# Fitting a nanobody to the helices and adjoining loop of YgiN

An arginine, with its long stem and charged tip, stood out on one helix of this site on YgiN, a quinol monooxygenase from Actinomycetes. Around it lay a tryptophan, a patch of leucines and a short loop.

Target sequence: MLTPGPNGPVRPMTRAAESGTEVWAVARLKPHEGKLEEFKRAAAKCREATRTRDTGTLRYEIHLSADESECVFIEGYRDVDALLEHNANIGALLPAMLSTGSVSAELFGHFSDEFKTRWQGDPVQFFAPLEAARSSAGA

Starting nanobody, numbered sequentially along the chain: QVQLVESGGGLVQAEGSLRLSCLVSGDVDNYFSIGWYRQAPGKQREFVARILFDVIISYADSVRGRFTISKDNSKKTLYLQMGSLQPEDTAVYYCRLDSIKSYWGQGTQVTVSS

In silico complex, binder last:
């Protein structure tokens, strides 16, 4: 039995997630002085849009450091297409949120070189899964 | 359907300037990124400049300080102002728009003579 989560789309809308196709992101936003409440309002809109519009988002959590000087987003997606869907679904809402602070992100999973070119020059770093050693020495 | 049409390319002397335009037509709801890429003969296409989520502007290190990206939403046009041009900037320049799908223009040739 599938149980809808409060922070994401109904799980049956996603294809069965294989560990080799899932992608994850950790994004960090440091609010500018005086912008925390504006950030919270914008983030709430992004969270609601994620819940109602995304079909392949596995997790979308927003956390604050104890002194509220930094916000951390923990994001999980069934595959790269789900990540792109998410970006499109919240794209009109992001300017308000991203204007409240400085942002950076780390992306985890298998990304094509073509996908990585979309982020060249941005504060985004890519990490591939640690794979079991393969006997392909001789490269 | 979405179309991207670049213009403004041409031949210019080193240290000269050009302004490229990219006209976006069609129904382009919910895009999140628009920018410029270039490809010199025999090289891979490389990033030049991007506006992400309407507020984050990024440049390749090789053009930072010389090129300025901007857009005019009312005219549905993306611009690239290129200054202090060098022969190494010679390439076909492509406009790219990212939504759920990615769209490319046909490219416009920029040639910088020494």
């Amino acid at each position: 039995m599938l149980t809808p989560g409060p922070n994401g789309p109904v799980r049956p809308m996603t294809r069965a997630a294989e560990s080799g196709t899932e992608v994850w992101a950790v994004a960090r936003l440091k609010p500018h002085e005086g912008k925390l409440e504006e950030f919270k309002r914008a983030a709430a809109k992004c969270r609601e849009a994620t819940r109602t519009r995304d079909t392949g988002t596995l997790r979308y959590e927003i956390h604050l450091s104890a002194d509220e000087s930094e916000c951390v987003f923990i994001e999980g997606y069934r595959d790269v297409d789900a990540l792109l869907e998410h970006n499109a679904n919240i794209g009109a809402l992001l300017p308000a949120m991203l204007s409240t602070g400085s942002v950076s992100a780390e992306l985890f999973g298998h990304f094509s070189d073509e996908f990585k070119t979309r982020w060249q020059g941005d504060p985004v770093q890519f990490f591939a899964p640690l794979e079991a050693a393969r006997s392909s020495a001789g490269a | 359907q979405v179309q991207l049409v670049e213009s403004g390319g041409g031949l210019v002397q080193a240290e000269g300037s050009l302004r490229l335009s990219c006209l976006v037509s069609g129904d382009v709801d919910n895009y999140f990124s628009i920018g410029w890429y270039r490809q010199a003969p025999g090289k891979q296409r490389e990033f030049v400049a991007r506006i992400l989520f309407d507020v984050i502007i990024s440049y390749a290190d090789s053009v930072r300080g010389r090129f300025t990206i901007s857009k005019d939403n009312s005219k549905k046009t993306l611009y690239l102002q290129m200054g202090s041009l060098q022969p190494e900037d010679t390439a076909v320049y492509y406009c790219r728009l990212d939504s759920i799908k990615s769209y490319w223009g046909q490219g416009t040739q920029v040639t910088v003579s020494s």

All structures and outcomes here were computed, and none was measured.

## The edge at L84, E85 and A88

The binder replacement N30S, in CDR1, left the prediction essentially unchanged. Asparagine had rested against target A88, whereas serine hydrogen-bonded to its backbone, apparently an even trade. The starting sequence remained the working design.

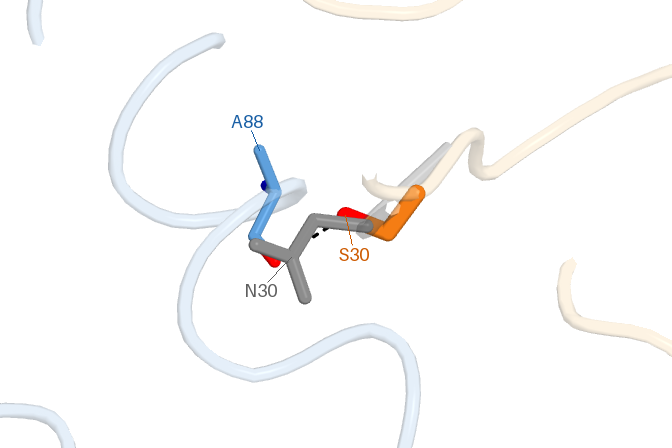
N30S beside target A88, with the old side chain gray, the new one orange and target residues blue. Here and below, any dashes link polar atoms that lie close in one sampled model; some don't hold up in repeat predictions, and the text doesn't count them.

I100R, in CDR3, was also predicted to be neutral and was not kept. Isoleucine had touched target E85, and arginine added a salt bridge to that contact. An exposed ion pair may barely repay the cost of shedding water.

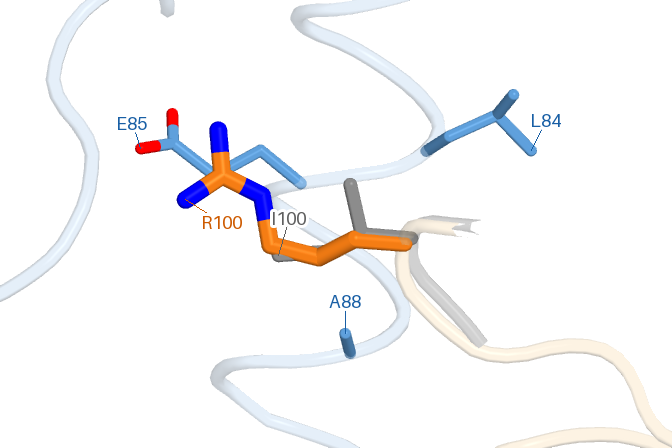
I100R with target L84, E85 and A88.

## The leucine patch and the R118 helix

Pairing F53N in CDR2 with D98H in CDR3 gave a predicted loss. Binder F53 had lain against target N87, L94 and L98, while binder D98 had formed a salt bridge with target R118. Neither new residue could be placed reliably, so lost hydrophobic contact and lost charge pairing were both plausible causes.

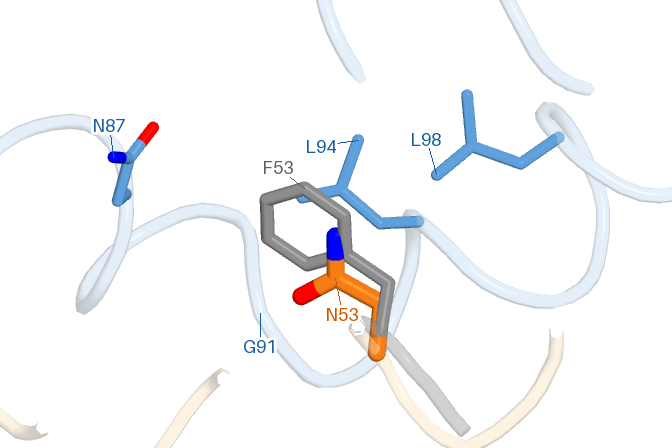
F53N with target N87, G91, L94 and L98.

For I100W with S102Y, both in CDR3, the predicted effect was negative. The original isoleucine had contacted target E85, and the serine had hydrogen-bonded to R118. Two large rings may have been hard to accommodate, although their modelled positions were too uncertain to tell.

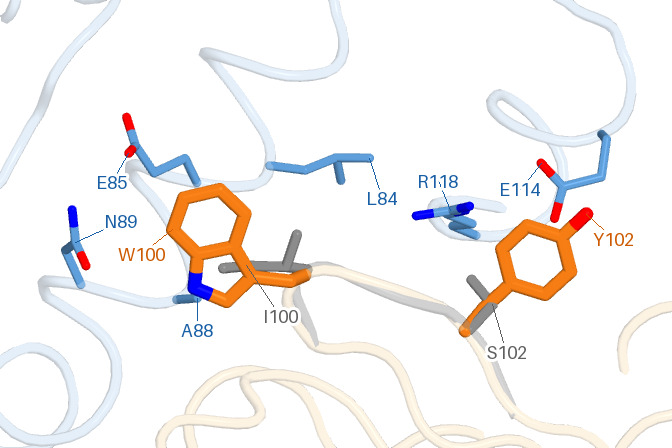
I100W and S102Y laid onto the earlier design's pose, with target L84, E85, A88, N89, E114 and R118.

F32E in CDR1, together with D98E, produced a large predicted gain and became the working design. Phenylalanine had leaned on target L84 and N87. Glutamate instead hydrogen-bonded to N87, formed a salt bridge with R118 and touched W119, a good chemical match for a spot flanked by an amide and a positive charge.

Binder E98 kept the packing and salt bridge that aspartate had made with R118. Elsewhere, binder I56 reached target V103, the S99 backbone took over from S102 in hydrogen-bonding to R118, and binder R96 no longer held its charge close to that arginine. The new contacts pointed toward position 32, but this design alone could not separate the two replacements.

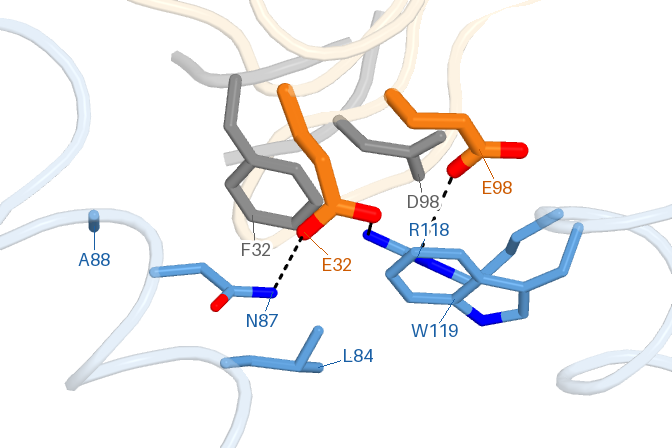
F32E and D98E with target L84, N87, A88, R118 and W119.

E32A with F53E was predicted to destabilize the complex severely. Alanine could not reproduce the glutamate's polar bonds to target N87 and R118, and F53E put a charge where a ring had covered L94 and L98. Either could have been costly, and no trustworthy arrangement emerged for the new side chains.

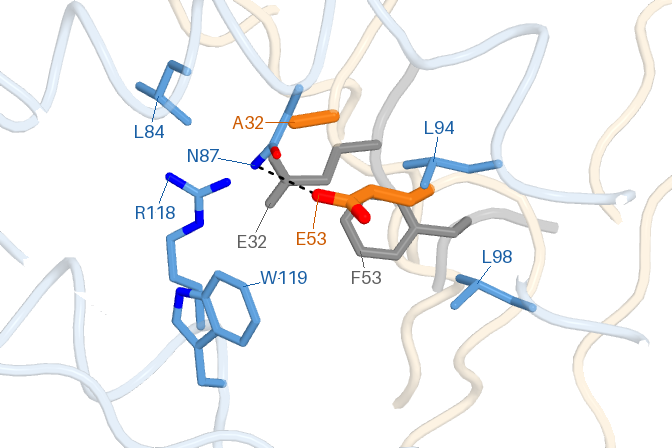
F53E and E32A with target L84, N87, L94, L98, R118 and W119.

## CDR2 and the flanks of CDR3

The CDR2 replacements L52E and I56V led to a predicted loss. Binder L52 had nestled against target W119 and D122, whereas glutamate lost that packing and brought its negative charge near D122. Position 56 exchanged target V103 for L98, and binder R50 lost its hydrogen bond to the T117 backbone. Repulsion was a likely contributor, though the valine was never tested alone.

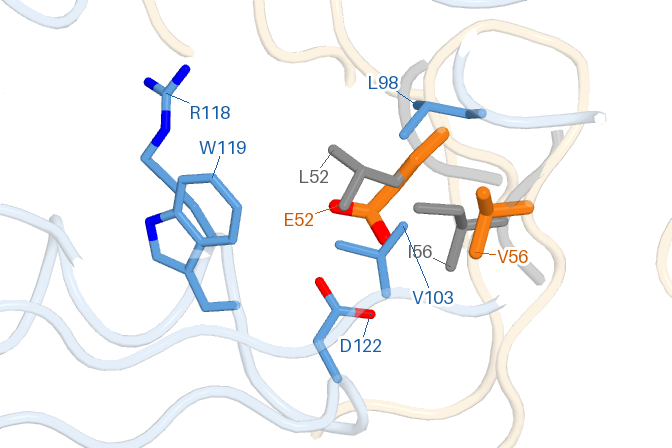
L52E and I56V with target L98, V103, R118, W119 and D122.

On its own, I100D had a negative predicted effect. In the working design, isoleucine now sat against target L84, and aspartate found no lasting partner. A short, charged side chain probably suited this spot poorly, particularly with target E85 nearby.

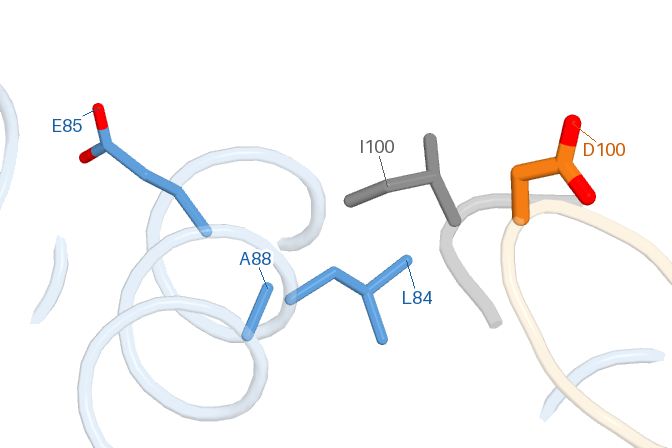
I100D with target L84, E85 and A88.

Combining F53T with the CDR3 replacement R96M brought a large predicted loss. Threonine offered much less surface than the ring that had covered target N87, L94 and L98. Methionine could not supply the arginine's salt bridge to E114 and was a poor substitute for its hydrogen bond to T117. With the new geometry unresolved, both explanations remained inferences.

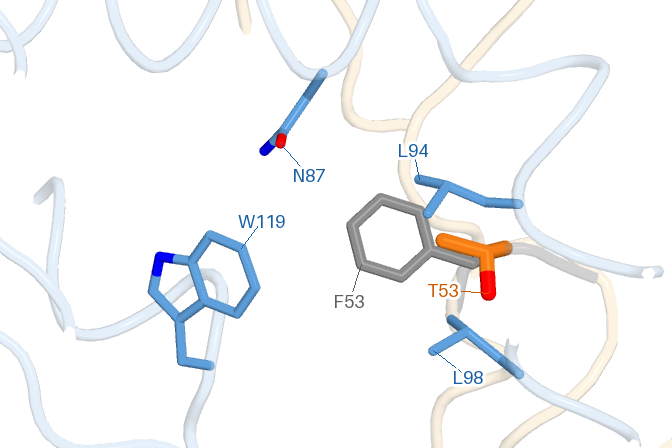
F53T laid onto the earlier design's pose, with target N87, L94, L98 and W119.

S102D was predicted to destabilize the complex. Serine had only grazed target R118, and aspartate formed a salt bridge with it. However, the new charge also sat near target E114, and binder E98 lost its own bridge to R118. The design seemed to have relocated an ion pair while adding repulsion.

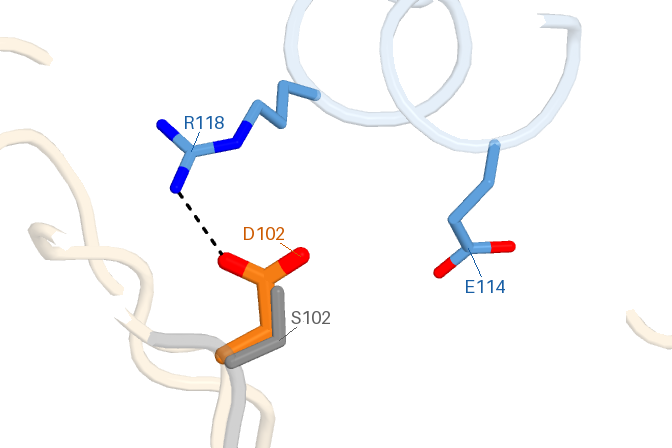
S102D with target E114 and R118.

With D54Y, in CDR2, the predicted effect was negative. Both side chains rested on target P95, while binder E32 gained a hydrogen bond to W119 and binder I56 gained contact with L98. These contacts did not explain the loss.

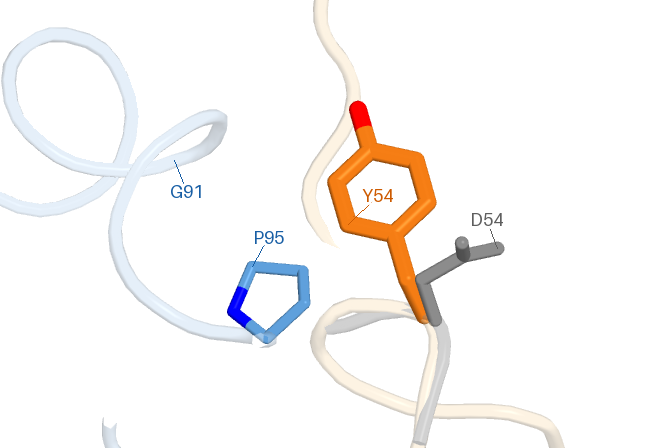
D54Y with target G91 and P95.

## Around N87, L84 and R118

N30S combined with E32L resulted in a large predicted loss. Position 30 only brushed target A92 before and after. Leucine at 32 touched N87 but gave up the hydrogen bond to it, the salt bridge to R118 and the contact with W119. Binder R50, F53 and R96 lost interactions as well. Since N30S alone had been neutral in the starting design, removing the glutamate was the likelier cause.

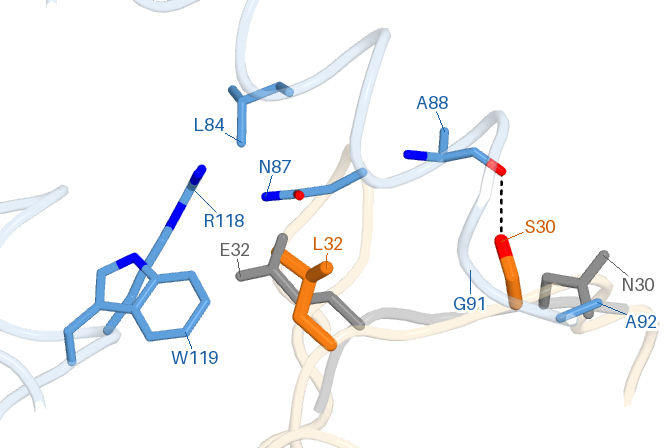
E32L and N30S with target L84, N87, A88, G91, A92, R118 and W119.

I100L with S102T was predicted to stabilize the complex, and both entered the working design. Leucine lay against target L84 as isoleucine had, and threonine, like serine, hardly reached R118. Binder E32 gained a hydrogen bond to W119, while binder I56 left V103 and the S99 backbone let go of R118. A subtly better fit was possible, but the contacts offered no clear explanation.

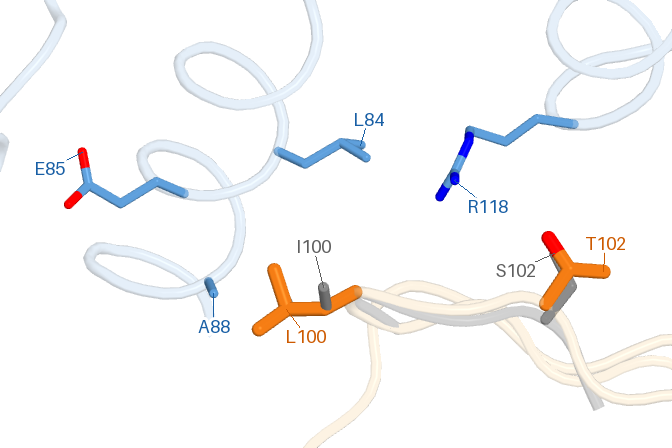
I100L and S102T with target L84, E85, A88 and R118.

K101R, in CDR3, made no appreciable difference to the prediction, so lysine stayed. Neither residue held a persistent contact with the target, and the charge was conserved.

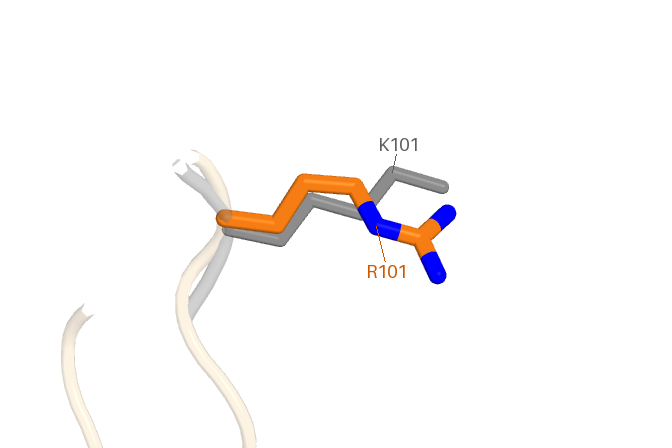
K101R, with no target residue close enough to be drawn.

For F53V with R96H, the predicted effect was strongly negative. The phenylalanine had covered target N87, L94 and L98, and the arginine had both touched and hydrogen-bonded to T117. Neither replacement could be positioned with confidence. Both were shorter and may have failed to reach those partners, even though valine was still hydrophobic.

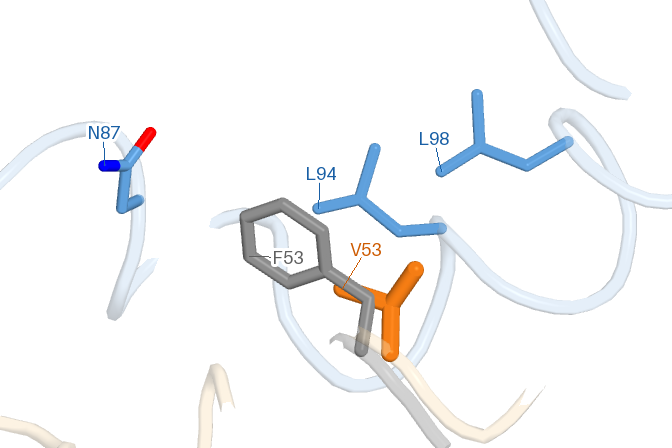
F53V with target N87, L94 and L98.

E98D, which restored the starting residue, gave a predicted gain and was kept. Aspartate still lay against target R118 but lacked the glutamate's salt bridge, while the binder S99 backbone regained its hydrogen bond to R118. With binder E32 already pairing with that arginine, the shorter side chain may have let CDR3 settle better. This also suggested that F32E had driven the earlier joint gain.

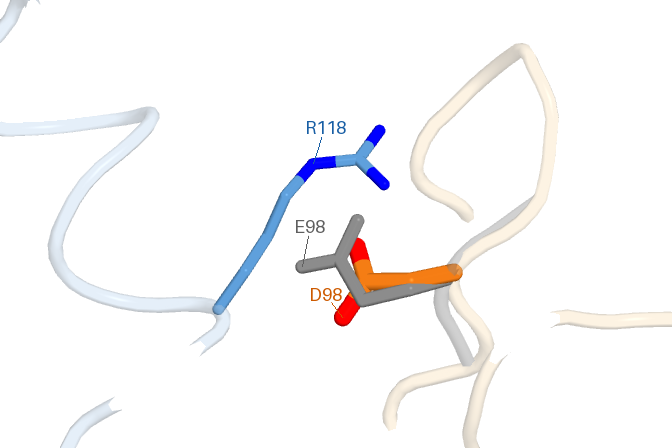
E98D with target R118.

## The whole interface

That design was the best overall. It carried F32E, I100L and S102T, and represented a large predicted gain over the start, with a confidently modelled interface.

Final sequence: QVQLVESGGGLVQAEGSLRLSCLVSGDVDNYESIGWYRQAPGKQREFVARILFDVIISYADSVRGRFTISKDNSKKTLYLQMGSLQPEDTAVYYCRLDSLKTYWGQGTQVTVSS

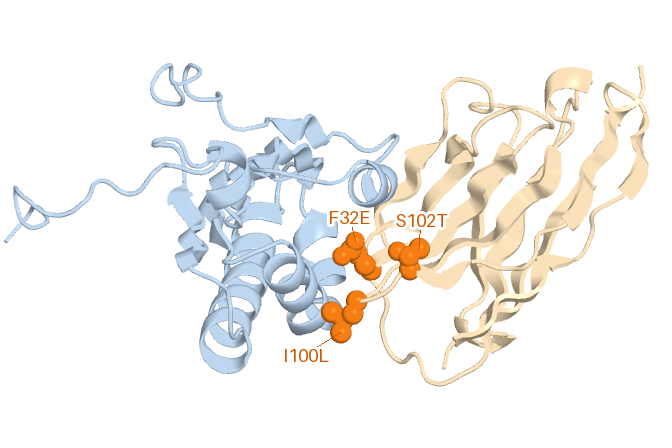
The whole final complex, with the target pale blue, the binder pale orange and side chains that differ from the start as orange spheres.

Most clearly, the predictions favored glutamate at binder position 32, where it linked target N87, R118 and W119. Alongside it they preferred aspartate to glutamate at 98, and leucine at 100, against target L84, paired with threonine at 102.

Binder F53 and V55 supplied hydrophobic cover for the patch at target L94, P95 and L98. Every design that replaced F53 fared worse, although each carried a second replacement. The cases for keeping L52 against W119 and R96 against T117 had the same limitation. Binder Y37, F47, R50 and S58 held the target stretch from T117 to D122 through hydrogen bonds, packing and the R50 salt bridge to D122, but were never varied.

The predictions disfavored aspartate at 100 or 102 and tyrosine at 54. Less directly, they argued against nonpolar residues at 32, smaller or charged ones at 53, an acid at 52 beside target D122, and bulky rings at both 100 and 102. Overall, they favored a well-placed acid facing R118, clear of the target's own acids, with the neighboring hydrophobic contacts intact.